# Fitting a minibinder to an Aquimarina response regulator

How do you cover a surface that is oily in one place and charged in the next? This site on a response regulator from Aquimarina has a helix bearing exposed phenylalanines, flanked by loops with hydroxyls, carboxylates and backbone groups. A binder has to shield the greasy parts from water while compensating any polar group it buries.

The target sequence: MKKVKKILLVDDSTATNFFNKTMVQKTDLVEEVVLAKNGKEALDCLYDTTIPDIIFLDINMPVMNGWEFLTEFEKLDIRFKKSTIILMIGAELAPEDMERVKRIPQIKECRGKTLNKEIVTEIVNKYFENVNSVEYTN

The starting design, a two-helix minibinder of 67 residues: PPPLELLSAAELQAYVSSRLEAFNRRRRRRRGRRENERPERRFVRVLERFIELMDEQEEAEREREQQ

Every structure and outcome here is computed, and none comes from a binding measurement. Each candidate makes one or more substitutions in the template, meaning the best design so far.

## The first helix and the charged edges

Q: Would you expect Q13I+R28L+D55E to help the binder engage the target? In the template, Q13 touches target N116, R28 forms salt bridges with target D12 and D58 near the like-charged K113, and D55 pairs with target K26.

A: No, it should hinder engagement, so the template stays. The candidate cannot be placed reliably on the target. Losing the R28 salt bridges is a plausible cause, but the three substitutions cannot be judged separately.

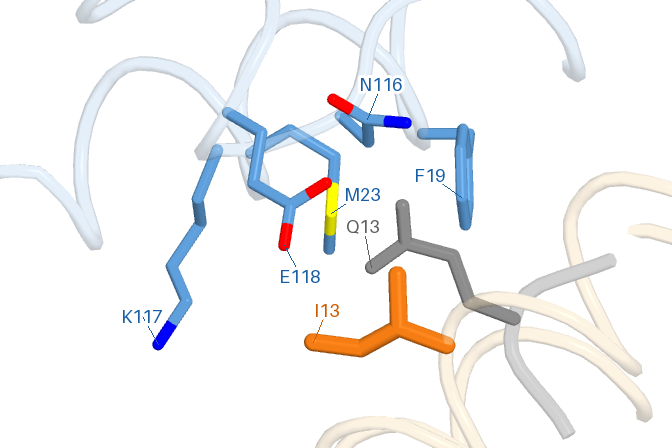
Q13I, with the old side chain in gray, the new one in orange, and target residues including F19 and N116 in blue. Here and below, any dashes link polar atoms that lie close in one sampled model; the text counts only contacts that most of the models share.

Q: Were the binder to carry Q13W alone, replacing the glutamine that touches target N116, how would it fare?

A: Likely far better, and this candidate becomes the template. W13 lies against target F19, T114, L115, N116 and I119 and hydrogen bonds to the L115 backbone, while binder L20 loses contact with target T114. Tryptophan probably suits this mixed patch because its broad ring covers nonpolar surface and its ring NH can satisfy a backbone carbonyl.

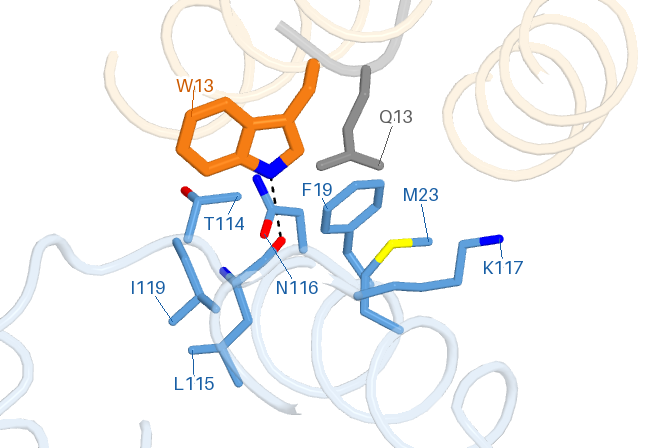
Q13W among target F19, T114, L115, N116 and I119.

## The second helix, facing target T14 to F19

Q: What does V44I do to binding? The template's valine rests against target F18.

A: Nothing notable: predicted binding holds steady, and the template keeps valine. Isoleucine reaches target A15 as well as F18, but one extra carbon apparently buries too little to matter.

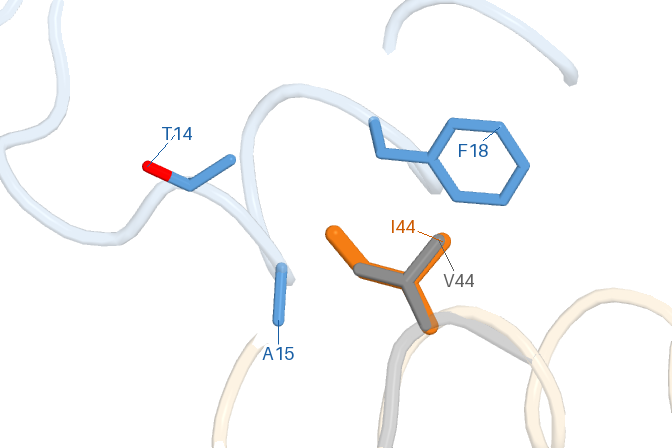
V44I beside target T14, A15 and F18.

Q: Would you expect V44W, which swaps that same neighbor of target F18 for a large aromatic residue, to help?

A: No, it should hinder engagement severely. W44 touches target T14, A15 and F18, and binder S17 gains a hydrogen bond to target T114. However, binder R27 loses its packing against target D12 and S13, and binder E40 loses its bond to the target T14 backbone. The bulky ring seems to gain its contacts by displacing others.

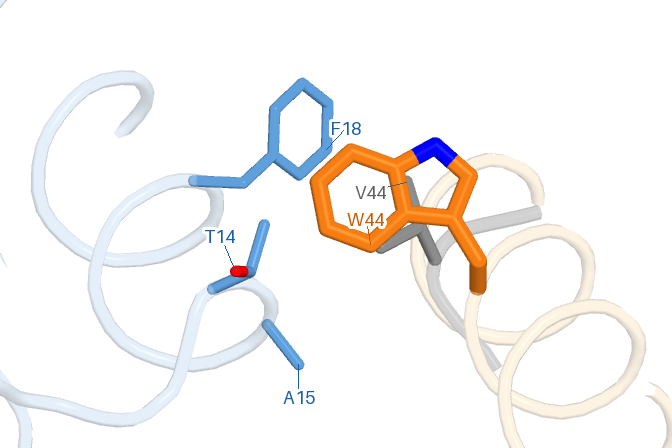
V44W beside target T14, A15 and F18.

Q: How would a binder carrying E40K fare? The template's glutamate touches target T14 and hydrogen bonds to the backbone of T14 and A15.

A: Likely far worse than the template. Lysine finds no lasting partner, and binder R27 stops packing against target D12. A carboxylate can accept hydrogen bonds from backbone NH groups at the start of a helix, whereas lysine cannot, which probably leaves this spot unsatisfied.

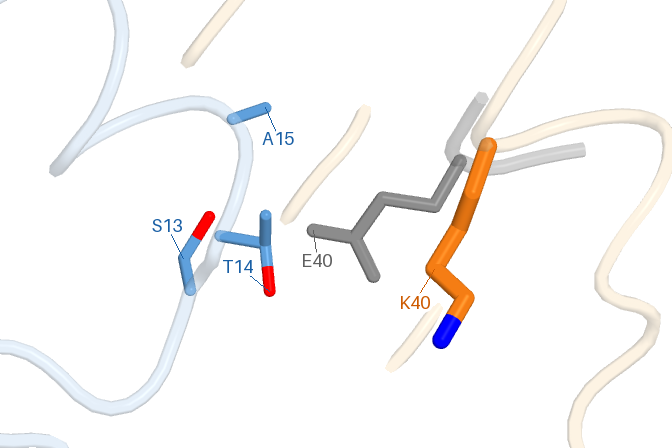
E40K near target S13, T14 and A15.

Q: What does L47Y do to binding? This binder leucine nestles among target A15, F18 and F19.

A: It greatly weakens predicted binding, and no dependable bound arrangement emerges. Tyrosine may be too long and rigid for the space, and its hydroxyl would enter nonpolar surroundings.

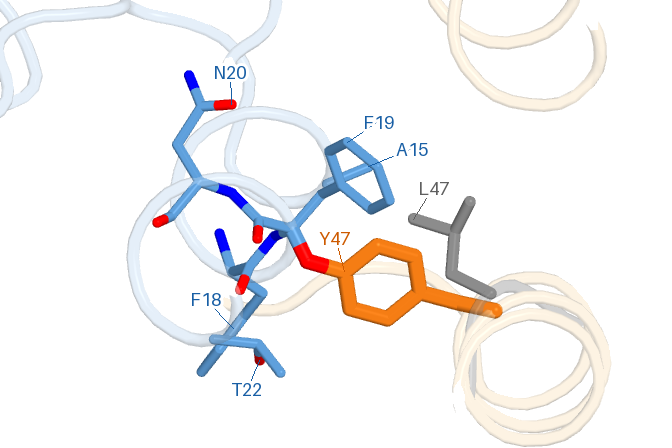
L47Y with target A15, F18, F19, N20 and T22.

Q: Should E48M help the binder engage? The template's glamutate leans on target F18.

A: No, modelled engagement seems unaffected, and the template stays. Methionine touches the same ring and nothing new, suggesting that a greasier side chain has little to gain here.

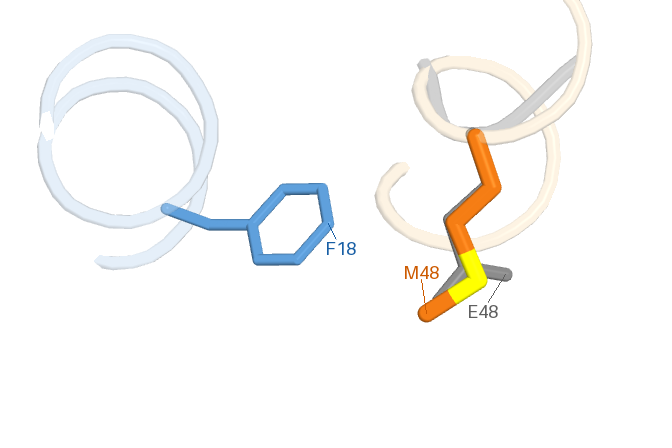
E48M next to target F18.

Q: Were the binder to carry F23I+E40K+F43Y, how would it compare with the template? Both phenylalanines touch target A15, and E40 bonds to the backbone of target T14 and A15.

A: Likely far worse, with no trustworthy placement on the target. E40K is very damaging alone and could account for this, so we learn little about F23I or F43Y.

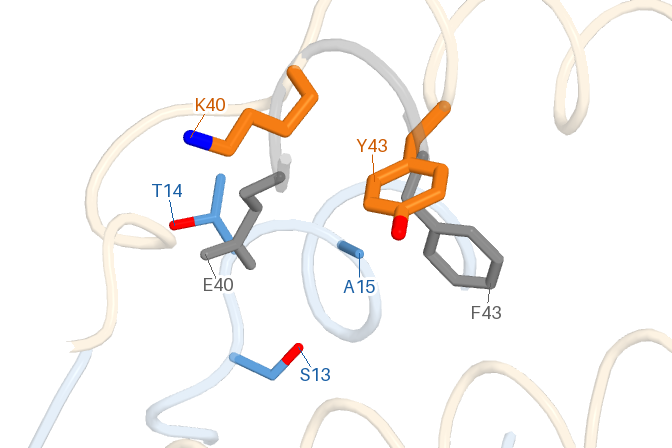
E40K and F43Y near target S13, T14 and A15.

## The binder's leading loop

Q: What does S8T do to binding? This loop serine has no consistent contact with the target.

A: Predicted binding holds steady, and serine stays. Threonine does not engage the target either, as fits a conservative change outside the interface.

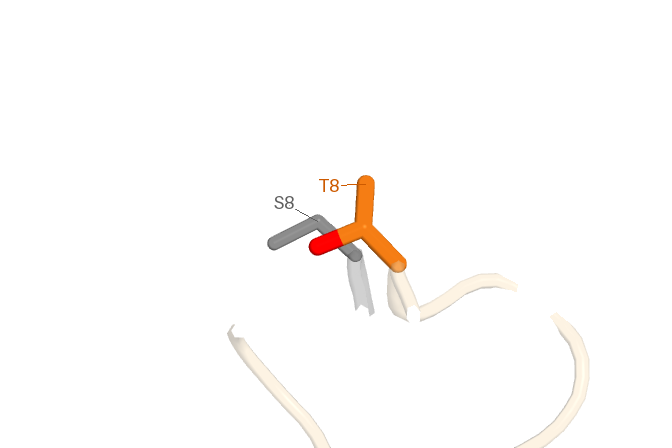
S8T, with no target residue close enough to draw.

## Both binder helices against the target helix

Q: Would you expect E40F to help, putting an aromatic ring where glutamate bonds to the backbone of target T14 and A15?

A: No, it should hinder engagement badly, and the binder's position becomes uncertain. Like lysine, phenylalanine cannot accept those hydrogen bonds, which suggests that the trouble with E40K goes beyond its positive charge.

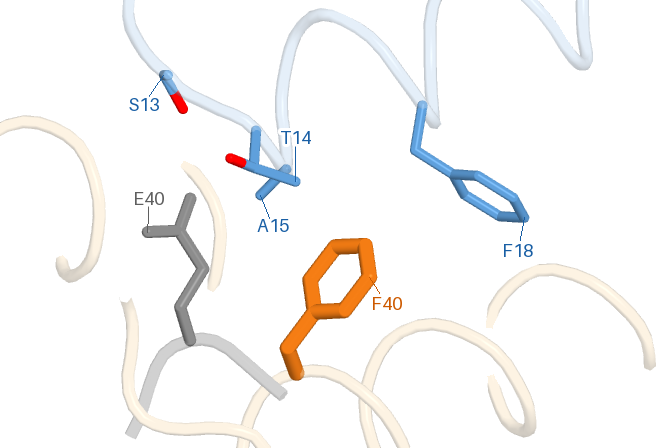
E40F with target S13, T14, A15 and F18.

Q: How would the binder fare with L47M, replacing the leucine that meets target A15, F18 and F19?

A: Likely worse than the template. Methionine retains only the F18 contact. Taken with L47Y, this suggests that the position depends on leucine's compact, branched shape as well as its oiliness.

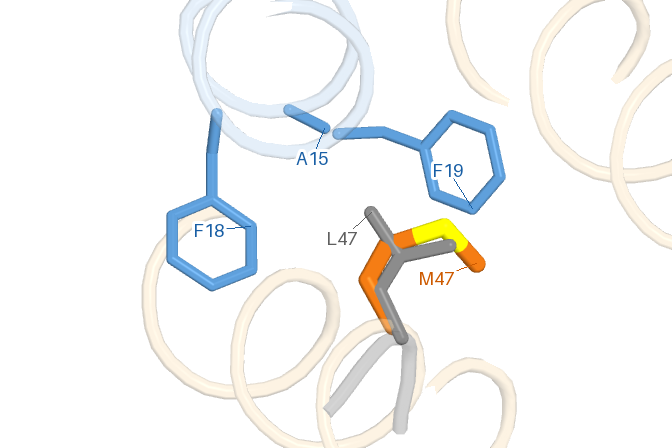
L47M facing target A15, F18 and F19.

Q: What does V16S do to binding? This valine on the binder's first helix sits against target F19.

A: Nothing notable is predicted, so valine stays. Serine still touches F19, and binder S17 gains a hydrogen bond to target T114. Meanwhile, binder W13 and R27 lose their packing against target I119 and D12, respectively. These shifts may roughly cancel.

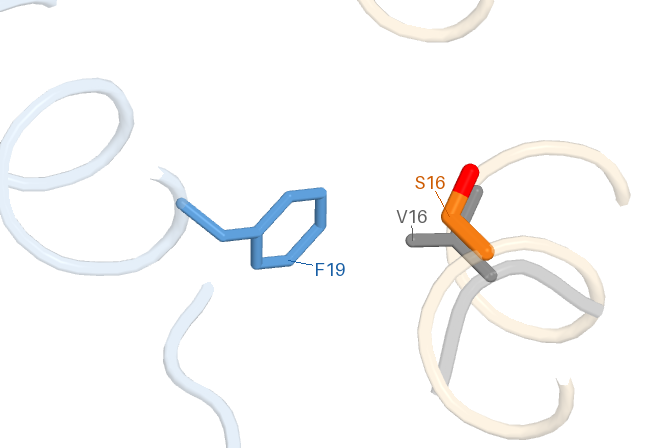
V16S next to target F19.

Q: Would you expect E40T+V44I+E48R to help? In the template, E40 bonds to the backbone of target T14 and A15, while V44 and E48 both touch target F18.

A: Yes, it should help, and all three substitutions join W13 in the new template. I44 and R48 remain against F18, and T40 touches T14 without glutamate's backbone bonds. Binder R27 loses its packing against target D12, but E35, in the binder's connecting loop, now meets target T14 and hydrogen bonds to both its backbone and its side chain.

A small residue at position 40 may let E35 take over the polar role, where lysine or phenylalanine would not. Still, no single substitution can claim the gain: V44I alone makes little difference, and the other two appear only in this combination.

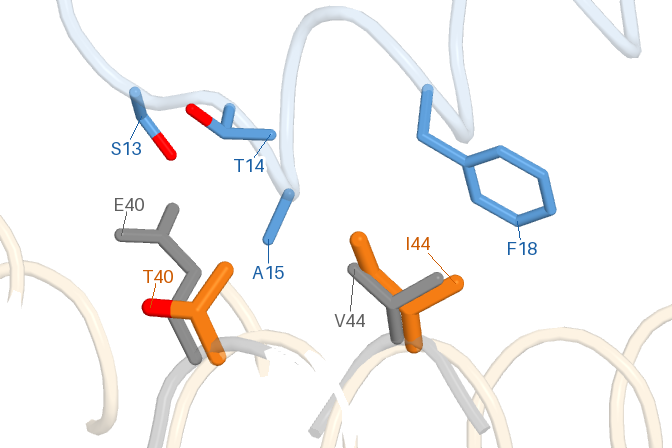
E40T and V44I with target S13, T14, A15 and F18.

Q: Were this template to carry V16I, enlarging the valine that touches target F19, how would it fare?

A: Likely far worse, and the complex can no longer be modelled reliably, so there are no new contacts to explain why. Since serine is tolerated here, albeit in the previous template, crowding beside F19 is a reasonable guess.

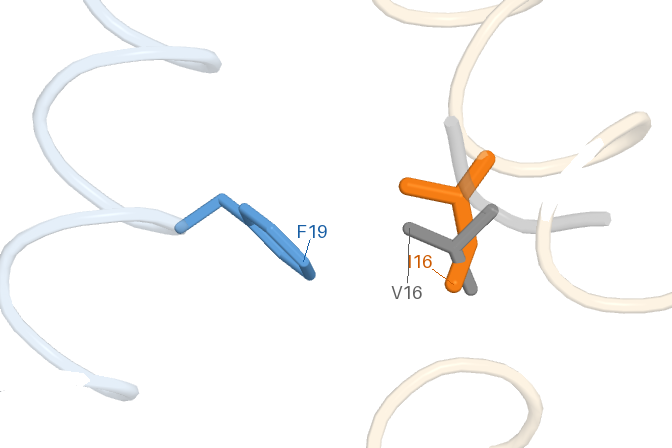
V16I next to target F19.

## The binder's N-terminus and first helix

Q: What does P1G do to binding? The binder's first residue makes no persistent contact with the target.

A: Computed binding stays about the same, and proline is kept. Glycine also finds no partner, so extra flexibility at this tip probably matters little.

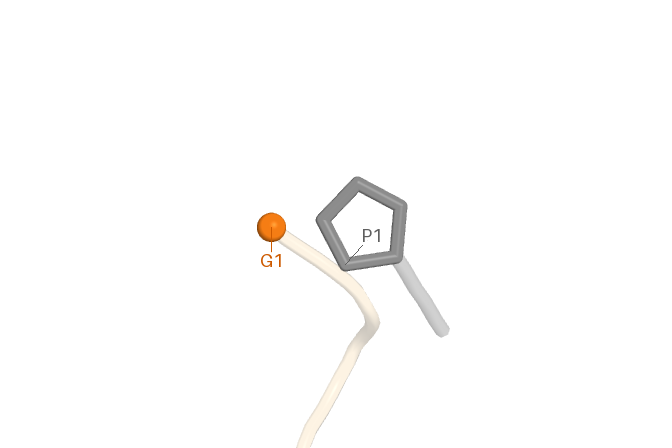
P1G, with no target residue near enough to show.

Q: Would you expect A14L to help? This binder alanine follows W13 but has no regular contact with the target.

A: No, predicted engagement seems unaffected, and the template is unchanged. Leucine makes no lasting contact either. Successive helix residues point about 100 degrees apart, so this one probably faces away from the patch that W13 covers.

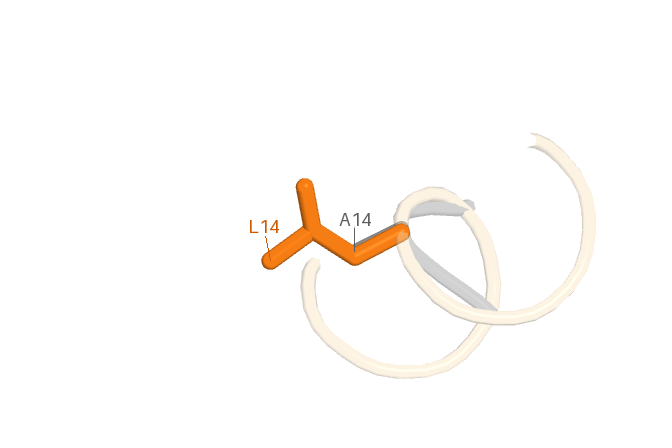
A14L, with no target residue within drawing range.

## The whole interface

The best design carries Q13W+E40T+V44I+E48R. It is predicted to bind far better than the starting design, and its interface is modelled with confidence.

Its sequence: PPPLELLSAAELWAYVSSRLEAFNRRRRRRRGRRENERPTRRFIRVLRRFIELMDEQEEAEREREQQ

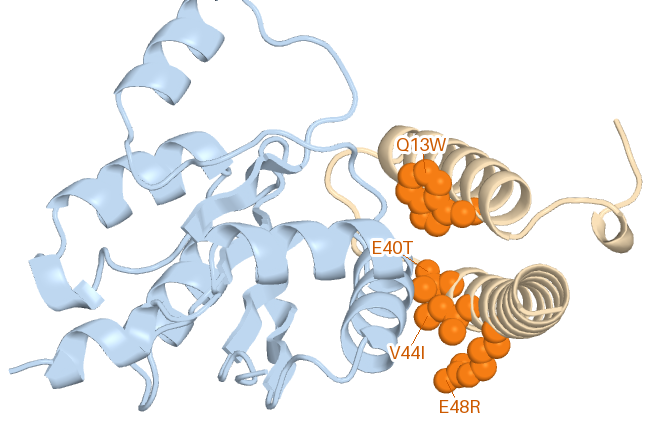
The final complex, with the target in pale blue, the binder in pale orange and the side chains that differ from the start as orange spheres.

What does this target want from a binder? The predictions most clearly favor tryptophan at binder position 13, covering target F19 and the stretch from T114 to I119 while bonding to the L115 backbone. They also favor leucine at position 47, against target A15, F18 and F19. Binder L20, F23, F43, I51 and M54 complete the modelled nonpolar face, though none is varied alone.

At the polar edge, the predictions favor a carboxylate reaching the target T14 backbone, supplied either by binder E40 or, alongside T40, by E35, which also pairs with target K37. Binder N24 hydrogen bonds to target S13 and T16. Salt bridges link binder R27 and R28 to target D12, binder D55 to target K26, and binder E58 to target K117, although their individual worth is untested.

Binder position 48 accepts long side chains of differing charge, position 44 takes valine or isoleucine, and position 16 appears to need something no larger than valine. The substitutions at positions 1, 8 and 14 make little predicted difference. The ones the predictions advise against are isoleucine at 16, lysine or phenylalanine at 40, tryptophan at 44, and tyrosine or methionine at 47.